# Tuning a minibinder against a tautomerase family protein

The target is a tautomerase family protein from Hyphomicrobiales.

Target sequence: MPIVRISLFSGRDQEKKNAVASQITAVFSAVMGVPSSDTTVIFEEVEKADWYCAGVPFSQNIIEPSENS

Starting binder: DSSSKATIPVKIELEFFRGGGRNYVRIPVQIELNKDGKLTISIDRPRRGYSKIKAVVRLILLAAVKLLILDDGDEEELEAIEAAIEAKVDEAFQ

In silico complex, binder last:
């Protein structure tokens, strides 16, 4: 029973997520013969303020305030 | 001008059960579009190589990049990305 978890920033169109989930289900069916009812796809949407790399959230991509003139 | 794109992370985990119920394959995949427009793909190799899982991972990555990361269906970009995905998957499953 395949489970696919996708973590991504929130704000993507539901139509695109629907298409990805359908495509993934079709891939398991076509390649491995997995019945579609056995494939689970979960989107875990994360706010940019909640996704940290190197101690910095993606909501703050600019750390160097450079003021010339 | 698309040379200044921000980093856009996507994390994909594949789990499925095989054999005795507690044996499952987990394949963490990270996909990032860097600020230079370069696609960085990192695949954590499964302990055992499964040829059908390799094909599944390749196709899932292509779908994810095409639909979740790229905003349009530029055929020229898709071809380059497909080649990059294929290379990364081949490397990970050697």
């Amino acid at each position: 029973m395949p489970i696919v978890r996708i973590s991504l920033f929130s704000g993507r169109d539901q139509e695109k997520k629907n298409a990805v989930a359908s495509q993934i289900t079709a891939v398991f069916s076509a390649v491995m013969g997995v019945p579609s009812s056995d494939t689970t796809v979960i989107f875990e949407e994360v706010e940019k303020a909640d996704w940290y790399c190197a101690g910095v959230p993606f909501s703050q991509n600019i750390i160097e305030p450079s003021e010339n003139s | 001008d698309s040379s200044s794109k921000a980093t856009i992370p996507v994390k994909i985990e594949l789990e499925f059960f095989r054999g005795g119920g507690r044996n499952y394959v987990r394949i963490p995949v990270q996909i990032e579009l860097n600020k230079d427009g370069k696609l960085t793909i990192s695949i954590d190799r499964p302990r055992r190589g499964y040829s059908k899982i390799k094909a599944v991972v390749r196709l899932i990555l292509l779908a994810a990049v095409k639909l979740l990361i790229l905003d349009d269906g530029d055929e020229e970009e898709l071809e380059a990305i497909e080649a990059a995905i294929e290379a990364k998957v081949d490397e990970a499953f050697q």

All structures and binding effects described here are computed, not measured.

## 1. I12Q/V56I

Does I12Q/V56I bring stronger predicted binding than the starting design has? No, it weakens. On the binder's strand, I12 rests against target I6, whereas the polar Q12 only grazes target S7. On the binder's helix, I56 meets the same greasy patch as V56: target V27, F28, V31 and M32. Lost hydrophobic contact at 12 or crowding at 56 could be responsible. The starting design remains the incumbent, the best so far.

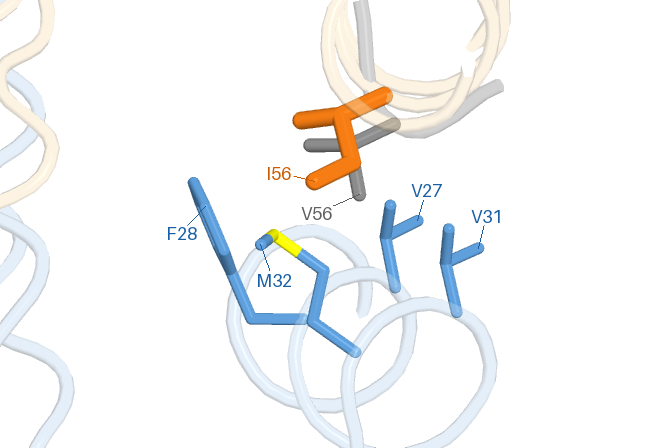
V56I beside target V27, F28, V31 and M32, with the old side chain gray, the new one orange and target residues blue. The close-ups each come from a single predicted structure, whose polar contacts are dashed; only those that persist from model to model count as bonds in the text.

## 2. F16Y

Would F16Y tighten or loosen the modelled grip on the target? Tighten it. Both rings at this strand position lie against target P2 and M32. Tyrosine keeps the aromatic surface and adds a hydroxyl, which may suit a partly exposed site, though the unchanged contacts do not explain the gain. F16Y joins the incumbent.

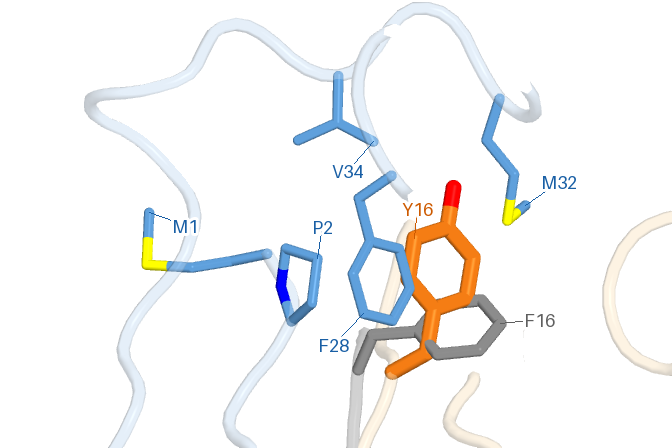
F16Y among target M1, P2, F28, M32 and V34.

## 3. L14I/F17V/V56A/I60T

Does L14I/F17V/V56A/I60T leave predicted binding better or worse than the incumbent's? Neither; it looks about equal. On the binder's strand, I14 trades target F28 for V4, and V17 loses a backbone hydrogen bond to target M1. On its helix, A56 gives up target V27 and V31, and T60 keeps target I24 but loses F28. Binder K52 gains contact with target M32. Smaller side chains seem tolerable here, but none of the mutations is kept.

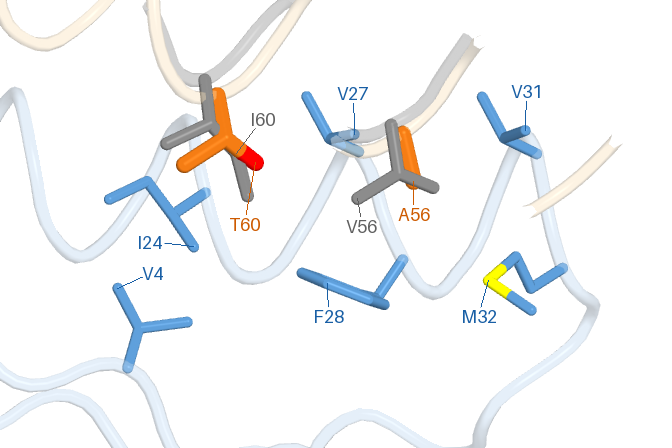
V56A and I60T with target V4, I24, V27, F28, V31 and M32.

## 4. L68I/D72E

Before L68I/D72E goes on an order sheet, is it expected to hurt binding? Yes, predicted binding suffers. Binder I68, on the helix, retains leucine's contacts with target L8, R12 and V20, including a backbone hydrogen bond to R12. In the following loop, E72 loses the salt bridge that D72 makes with target K16, although binder D71 takes it up. That exchange may be unequal, or isoleucine's branching may suit the helix less well.

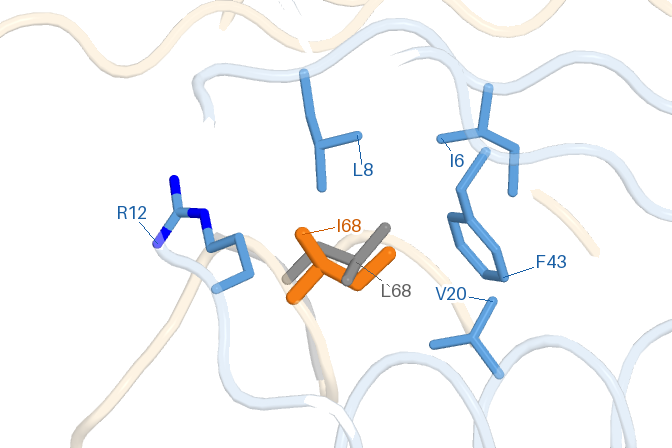
L68I near target I6, L8, R12, V20 and F43.

## 5. K11V

Does K11V bring stronger computed binding than the incumbent's? No, it weakens. This binder strand position keeps its backbone hydrogen bond with target S7, and valine adds contact with target W51. Further along, however, binder I12 loses target I6, and binder E15 loses its salt bridge with target R5. The local gain appears to be outweighed by a poorer fit of the strand.

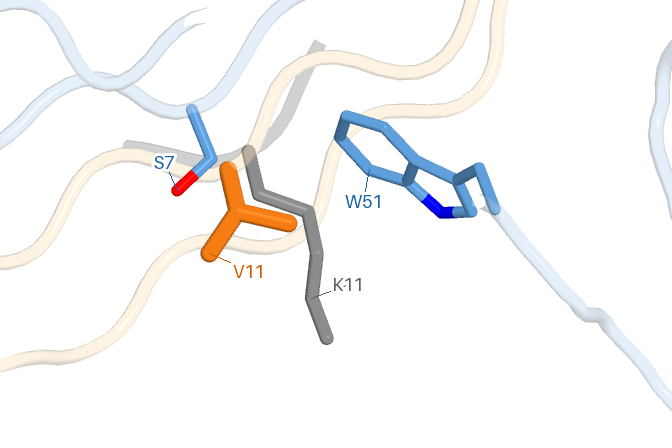
K11V beside target S7 and W51.

## 6. L67Q/D72T

Would L67Q/D72T tighten or loosen the predicted hold? Probably neither, so the incumbent stays. On the binder's helix, Q67 covers target A19 and V20 as leucine does, presumably using the carbon portion of its side chain. Binder T72 drops the salt bridge with target K16, at no evident net cost in this pairing.

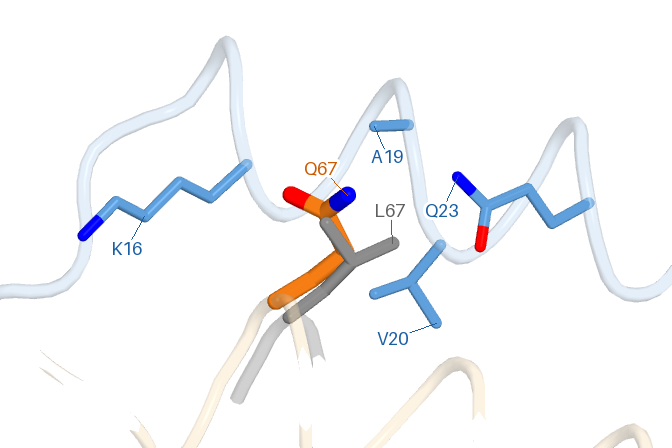
L67Q alongside target K16, A19, V20 and Q23.

## 7. E13N/Y16E

With E13N/Y16E, is the binder predicted to bind better or worse? Worse. Binder N13 preserves the backbone hydrogen bond with target R5, which needs no particular side chain. Binder E16 merely brushes target M1 and P2, where tyrosine sits against P2 and M32. Replacing a ring with a charge beside nonpolar residues is the likelier cause, though the two mutations are not separated.

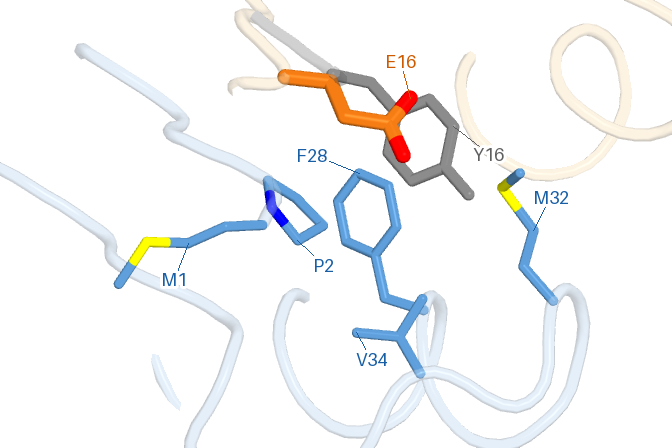
Y16E among target M1, P2, F28, M32 and V34.

## 8. I12Q/L14F

Should anyone ordering I12Q/L14F expect it to hurt binding? Yes, predicted binding suffers badly. Binder Q12 stays against target I6 this time, but offers a polar amide to a hydrocarbon. Binder F14 contacts target V4 in place of F28, and its ring may be too bulky to sit where leucine does. Either mutation could contribute.

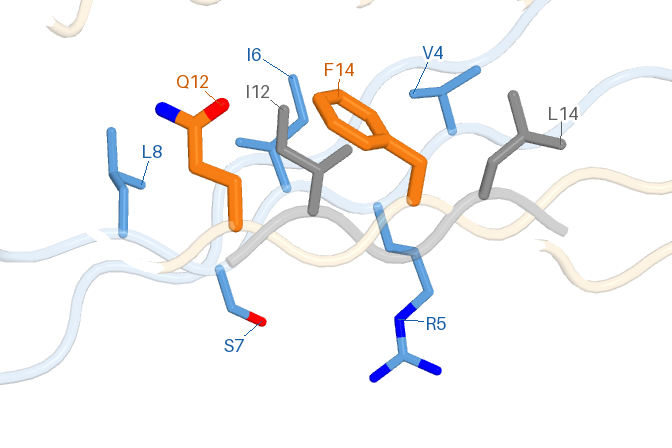
L14F and I12Q along target V4 to L8, with the old binder laid onto the new pose.

## 9. T7V/K11I

Does T7V/K11I strengthen modelled binding? No; it matches the incumbent, which stands. In the binder's opening loop, T7 leans on target F58, while V7 only skims F9 and F58. Binder I11 keeps the backbone bond to target S7 and reaches target W51, without the losses along the strand seen with K11V. A gain at 11 might offset a loss at 7, or both might be neutral.

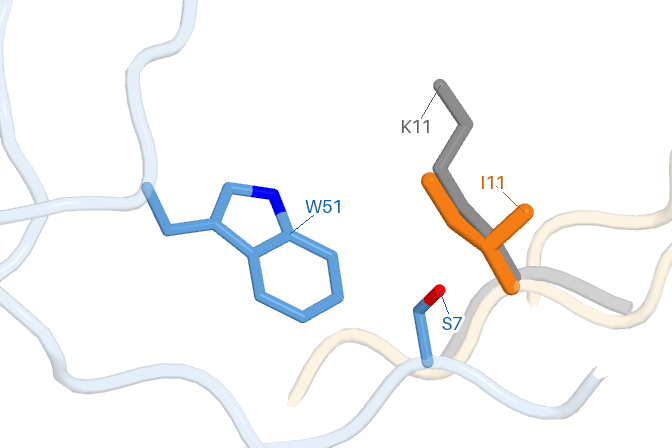
K11I beside target S7 and W51.

## 10. E13R/V56L

Would E13R/V56L tighten or loosen the computed grip? Loosen it. Binder R13 retains the backbone bond with target R5 but brings a like charge near it. Binder L56 meets the same patch as valine while its neighbors rearrange: binder I53 loses target M32, binder K52 gains it, and binder Y16 reaches target F28. Repulsion and crowding are both plausible.

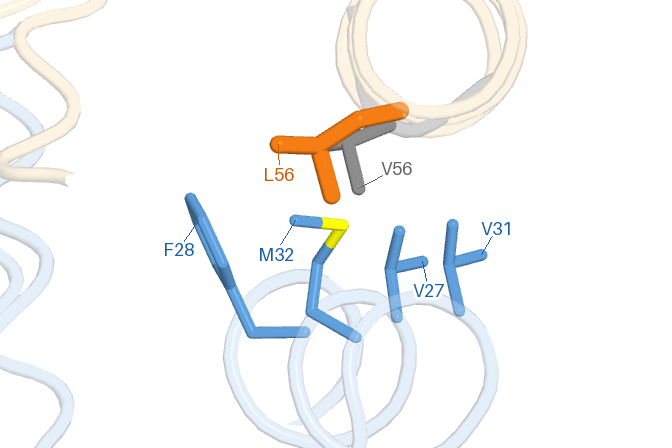
V56L facing target V27, F28, V31 and M32.

## 11. V56F

Does V56F leave predicted binding better or worse? Far worse. Binder V56 nestles among V27, F28, V31 and M32 of the target's helix. With phenylalanine there, the binder cannot be placed reliably, so there are no new contacts to interpret. The likely lesson is that the space between the helices cannot take a large ring.

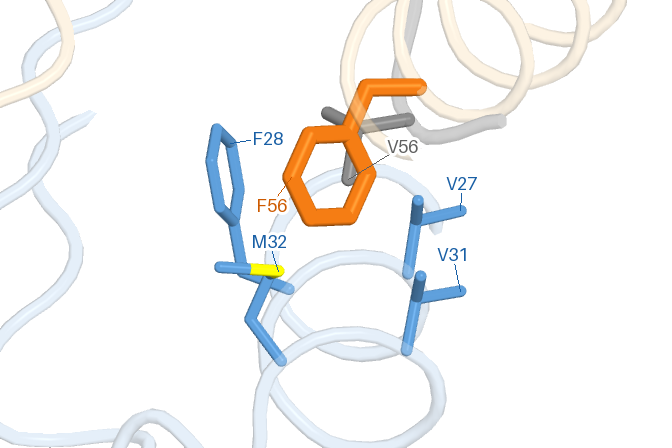
V56F with target V27, F28, V31 and M32.

## 12. D72A

Before we order D72A, does it harm binding in the prediction? Yes, it does. Alanine removes the binder loop's salt bridge with target K16, and new contacts from binder K52 to target M32 and binder L68 to target K16 do not compensate. The charge pair probably helps, but it cannot be the whole explanation, since round 6 loses it with no net penalty.

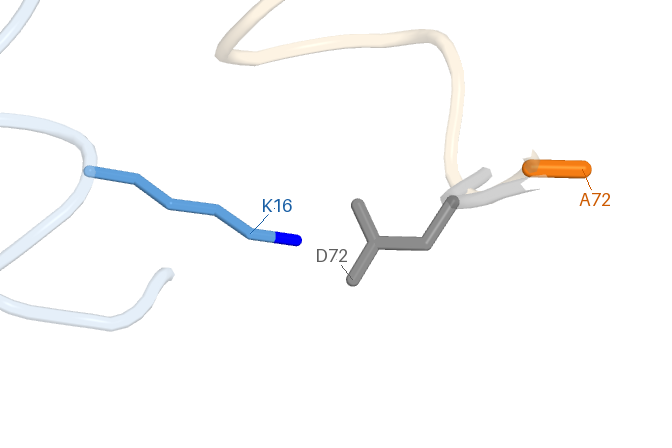
D72A near target K16.

## 13. L59I/A63I

Does L59I/A63I bring stronger binding than the incumbent's? Yes, stronger binding is predicted. Both sites lie on the binder's helix. I59 touches target V27 just as leucine does. A63 reaches only target Q23, whereas I63 spans V20, Q23 and I24. Filling spare hydrophobic space at 63 is the natural reading, although neither mutation is tested alone. Both enter the incumbent.

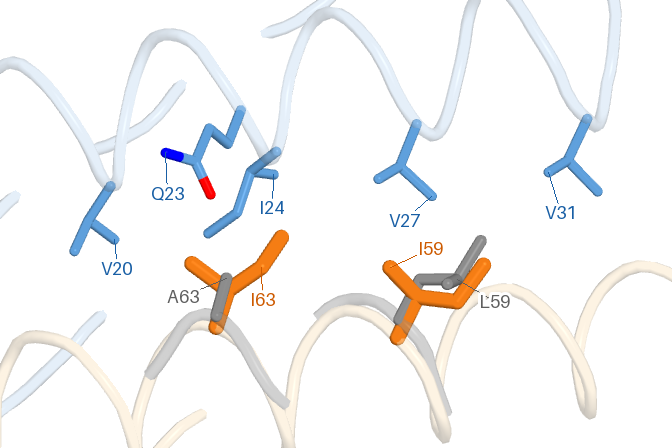
A63I and L59I along target V20, Q23, I24, V27 and V31.

## 14. L14S/L68V

Would L14S/L68V tighten or loosen the predicted hold? Loosen it greatly. In the incumbent, L14 meets target F28, while L68 sits against target L8 and V20 and makes a backbone hydrogen bond to R12. The mutant yields no trustworthy bound arrangement. Shrinking both leucines, and making one site polar, probably removes hydrophobic support from strand and helix together.

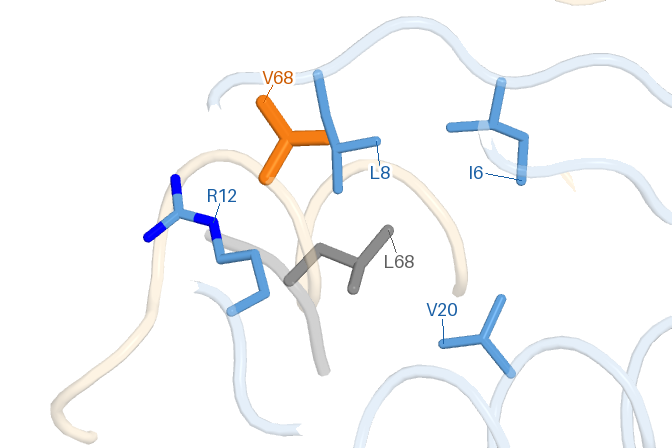
L68V near target I6, L8, R12 and V20.

## 15. A6P/L14H

Is computed binding better or worse with A6P/L14H? Much worse. Binder loop position 6 has no lasting contact with the target as either residue. Binder H14 loses leucine's contact with target F28 and only grazes target I3 and V4. Suspicion falls on a polar ring in a hydrophobic site, though proline could also alter the loop.

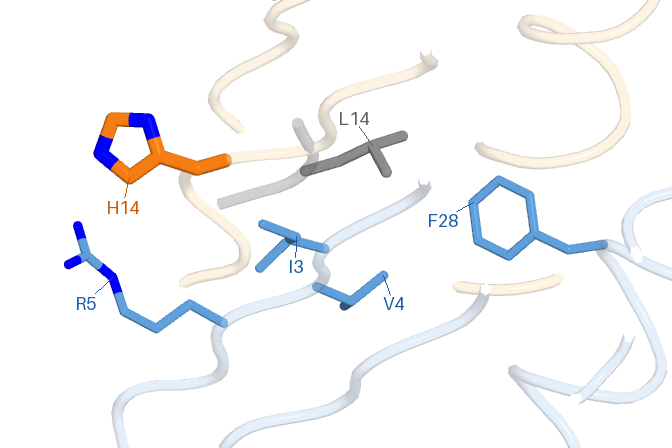
L14H beside target I3, V4, R5 and F28.

## 16. K11W/F17M/I63Y/L68M

If K11W/F17M/I63Y/L68M goes on order, should we expect it to hurt? Yes, modelled binding suffers. Binder W11 adds side-chain contact with target S7, but binder M17 loses the backbone bond to target M1. On the binder's helix, Y63 loses target I24, and M68 gives up target V20 and the R12 hydrogen bond while gaining F9. The whole binder shifts, parting its I12 from target I6 and its Y16 from target M32. Added bulk may be displacing it, but no single mutation can be blamed.

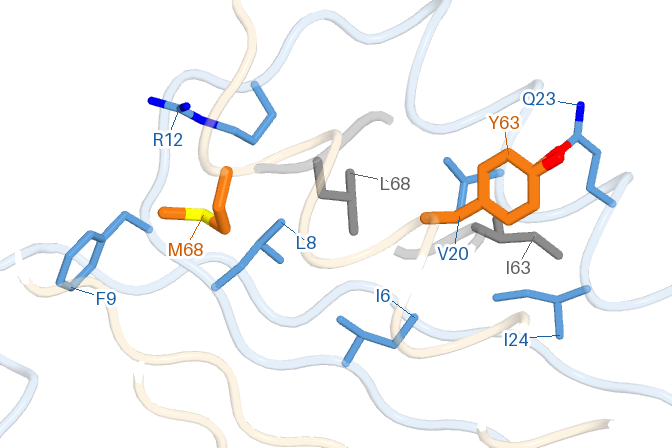
L68M and I63Y with target I6, L8, F9, R12, V20, Q23 and I24.

## 17. K11I/L14I/F17V/I59L

Does K11I/L14I/F17V/I59L strengthen predicted binding over the incumbent's? Yes, it does. Binder I11 keeps the contacts with target S7 and W51 that lysine makes in this incumbent, and L59 restores the original residue against target V27. Binder I14 only skims target I3 and F28, and V17 lets go of target M1. Elsewhere, binder E15 gains target I3 and binder I53 loses target M32. The contacts do not readily explain the gain; perhaps the β-branched isoleucines and valine, which favor strands, steady this one in combination. All four mutations are carried forward.

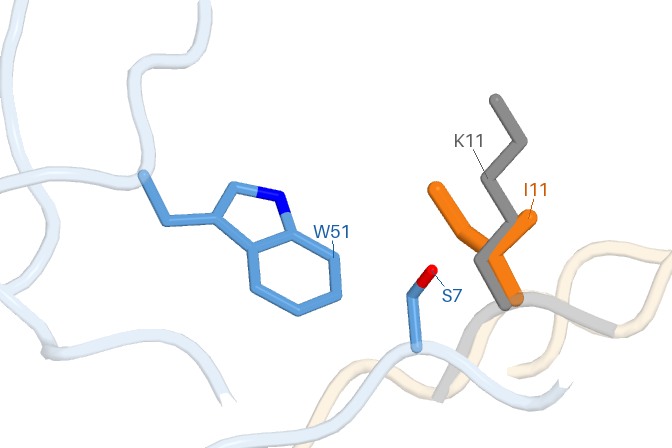
K11I next to target S7 and W51.

## 18. T7Y/I8T/P9L/Y16W

Would T7Y/I8T/P9L/Y16W tighten or loosen the modelled grip? Likely neither. Binder Y7 settles against target F9 and F58, which threonine only brushes, and binder T8 turns a glancing contact with target R12 into a hydrogen bond. Binder L9 keeps proline's partners, target F9, W51 and F58, while binder W16 adds target F28. More contact need not improve the prediction, and the incumbent stays.

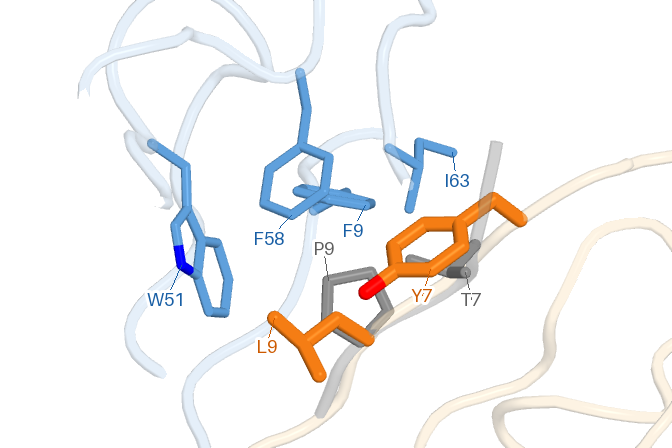
P9L and T7Y near target F9, W51 and F58.

## 19. A6N/K52R/L59Q/L67I

Does A6N/K52R/L59Q/L67I leave expected binding better or worse? Neither; it looks about the same. Binder position 6 remains clear of the target, and R52, like lysine, only grazes target V31 and M32. Binder Q59 still meets target V27, and I67 exchanges target A19 for K16 while keeping V20. These positions seem permissive, and none of the mutations is kept.

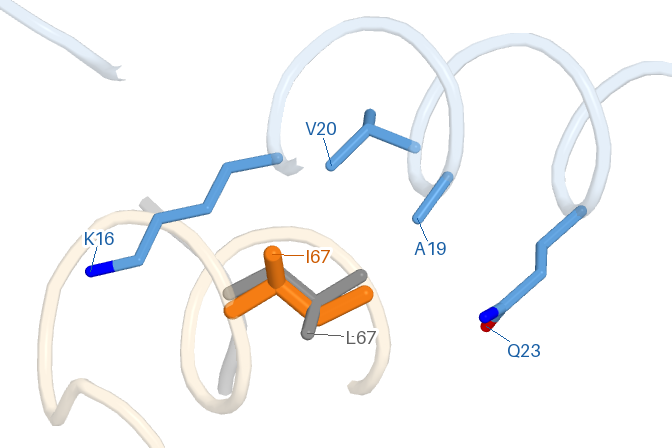
L67I alongside target K16, A19, V20 and Q23.

## What the target wants

The best design comes from round 17. It carries K11I/L14I/F16Y/F17V/A63I and is predicted to bind far better than the start.

Final binder: DSSSKATIPVIIEIEYVRGGGRNYVRIPVQIELNKDGKLTISIDRPRRGYSKIKAVVRLILLIAVKLLILDDGDEEELEAIEAAIEAKVDEAFQ

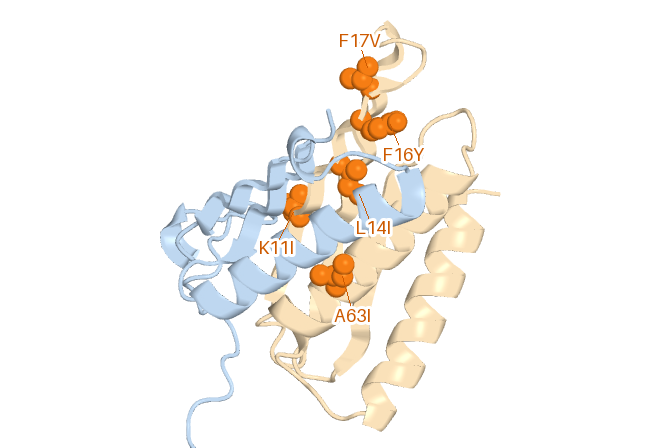
The final complex, with the target pale blue, the binder pale orange and side chains that differ from the start as orange spheres.

The predictions favor a binder strand whose positions 11, 13 and 15 pair through the backbone with target S7, R5 and I3. In the best design, binder E13 and E15 also form salt bridges with target R5, binder P9 lies against target F9, W51 and F58, and binder I11 and I12 meet target W51 and I6, respectively. Binder position 14 does best with leucine or isoleucine. Position 16 favors an aromatic ring against target P2 and M32, with F16Y the only gain shown by a lone mutation.

On the binder's helix, the predictions favor hydrophobic residues of moderate size: V56 against target V27, F28, V31 and M32, I60 against target I24 and F28, I63 across target V20, Q23 and I24, and L68 against target L8 and V20. Binder positions 59 and 67 are more forgiving. An aspartate near target K16 seems useful, and binder D71 supplies that salt bridge in the final model.

The predictions argue against a large ring at binder position 56, and against K11V or D72A alone. With less certainty, because these mutations come with others, they also disfavor glutamine at 12, polar or aromatic residues at 14, glutamate at 16 and tyrosine at 63.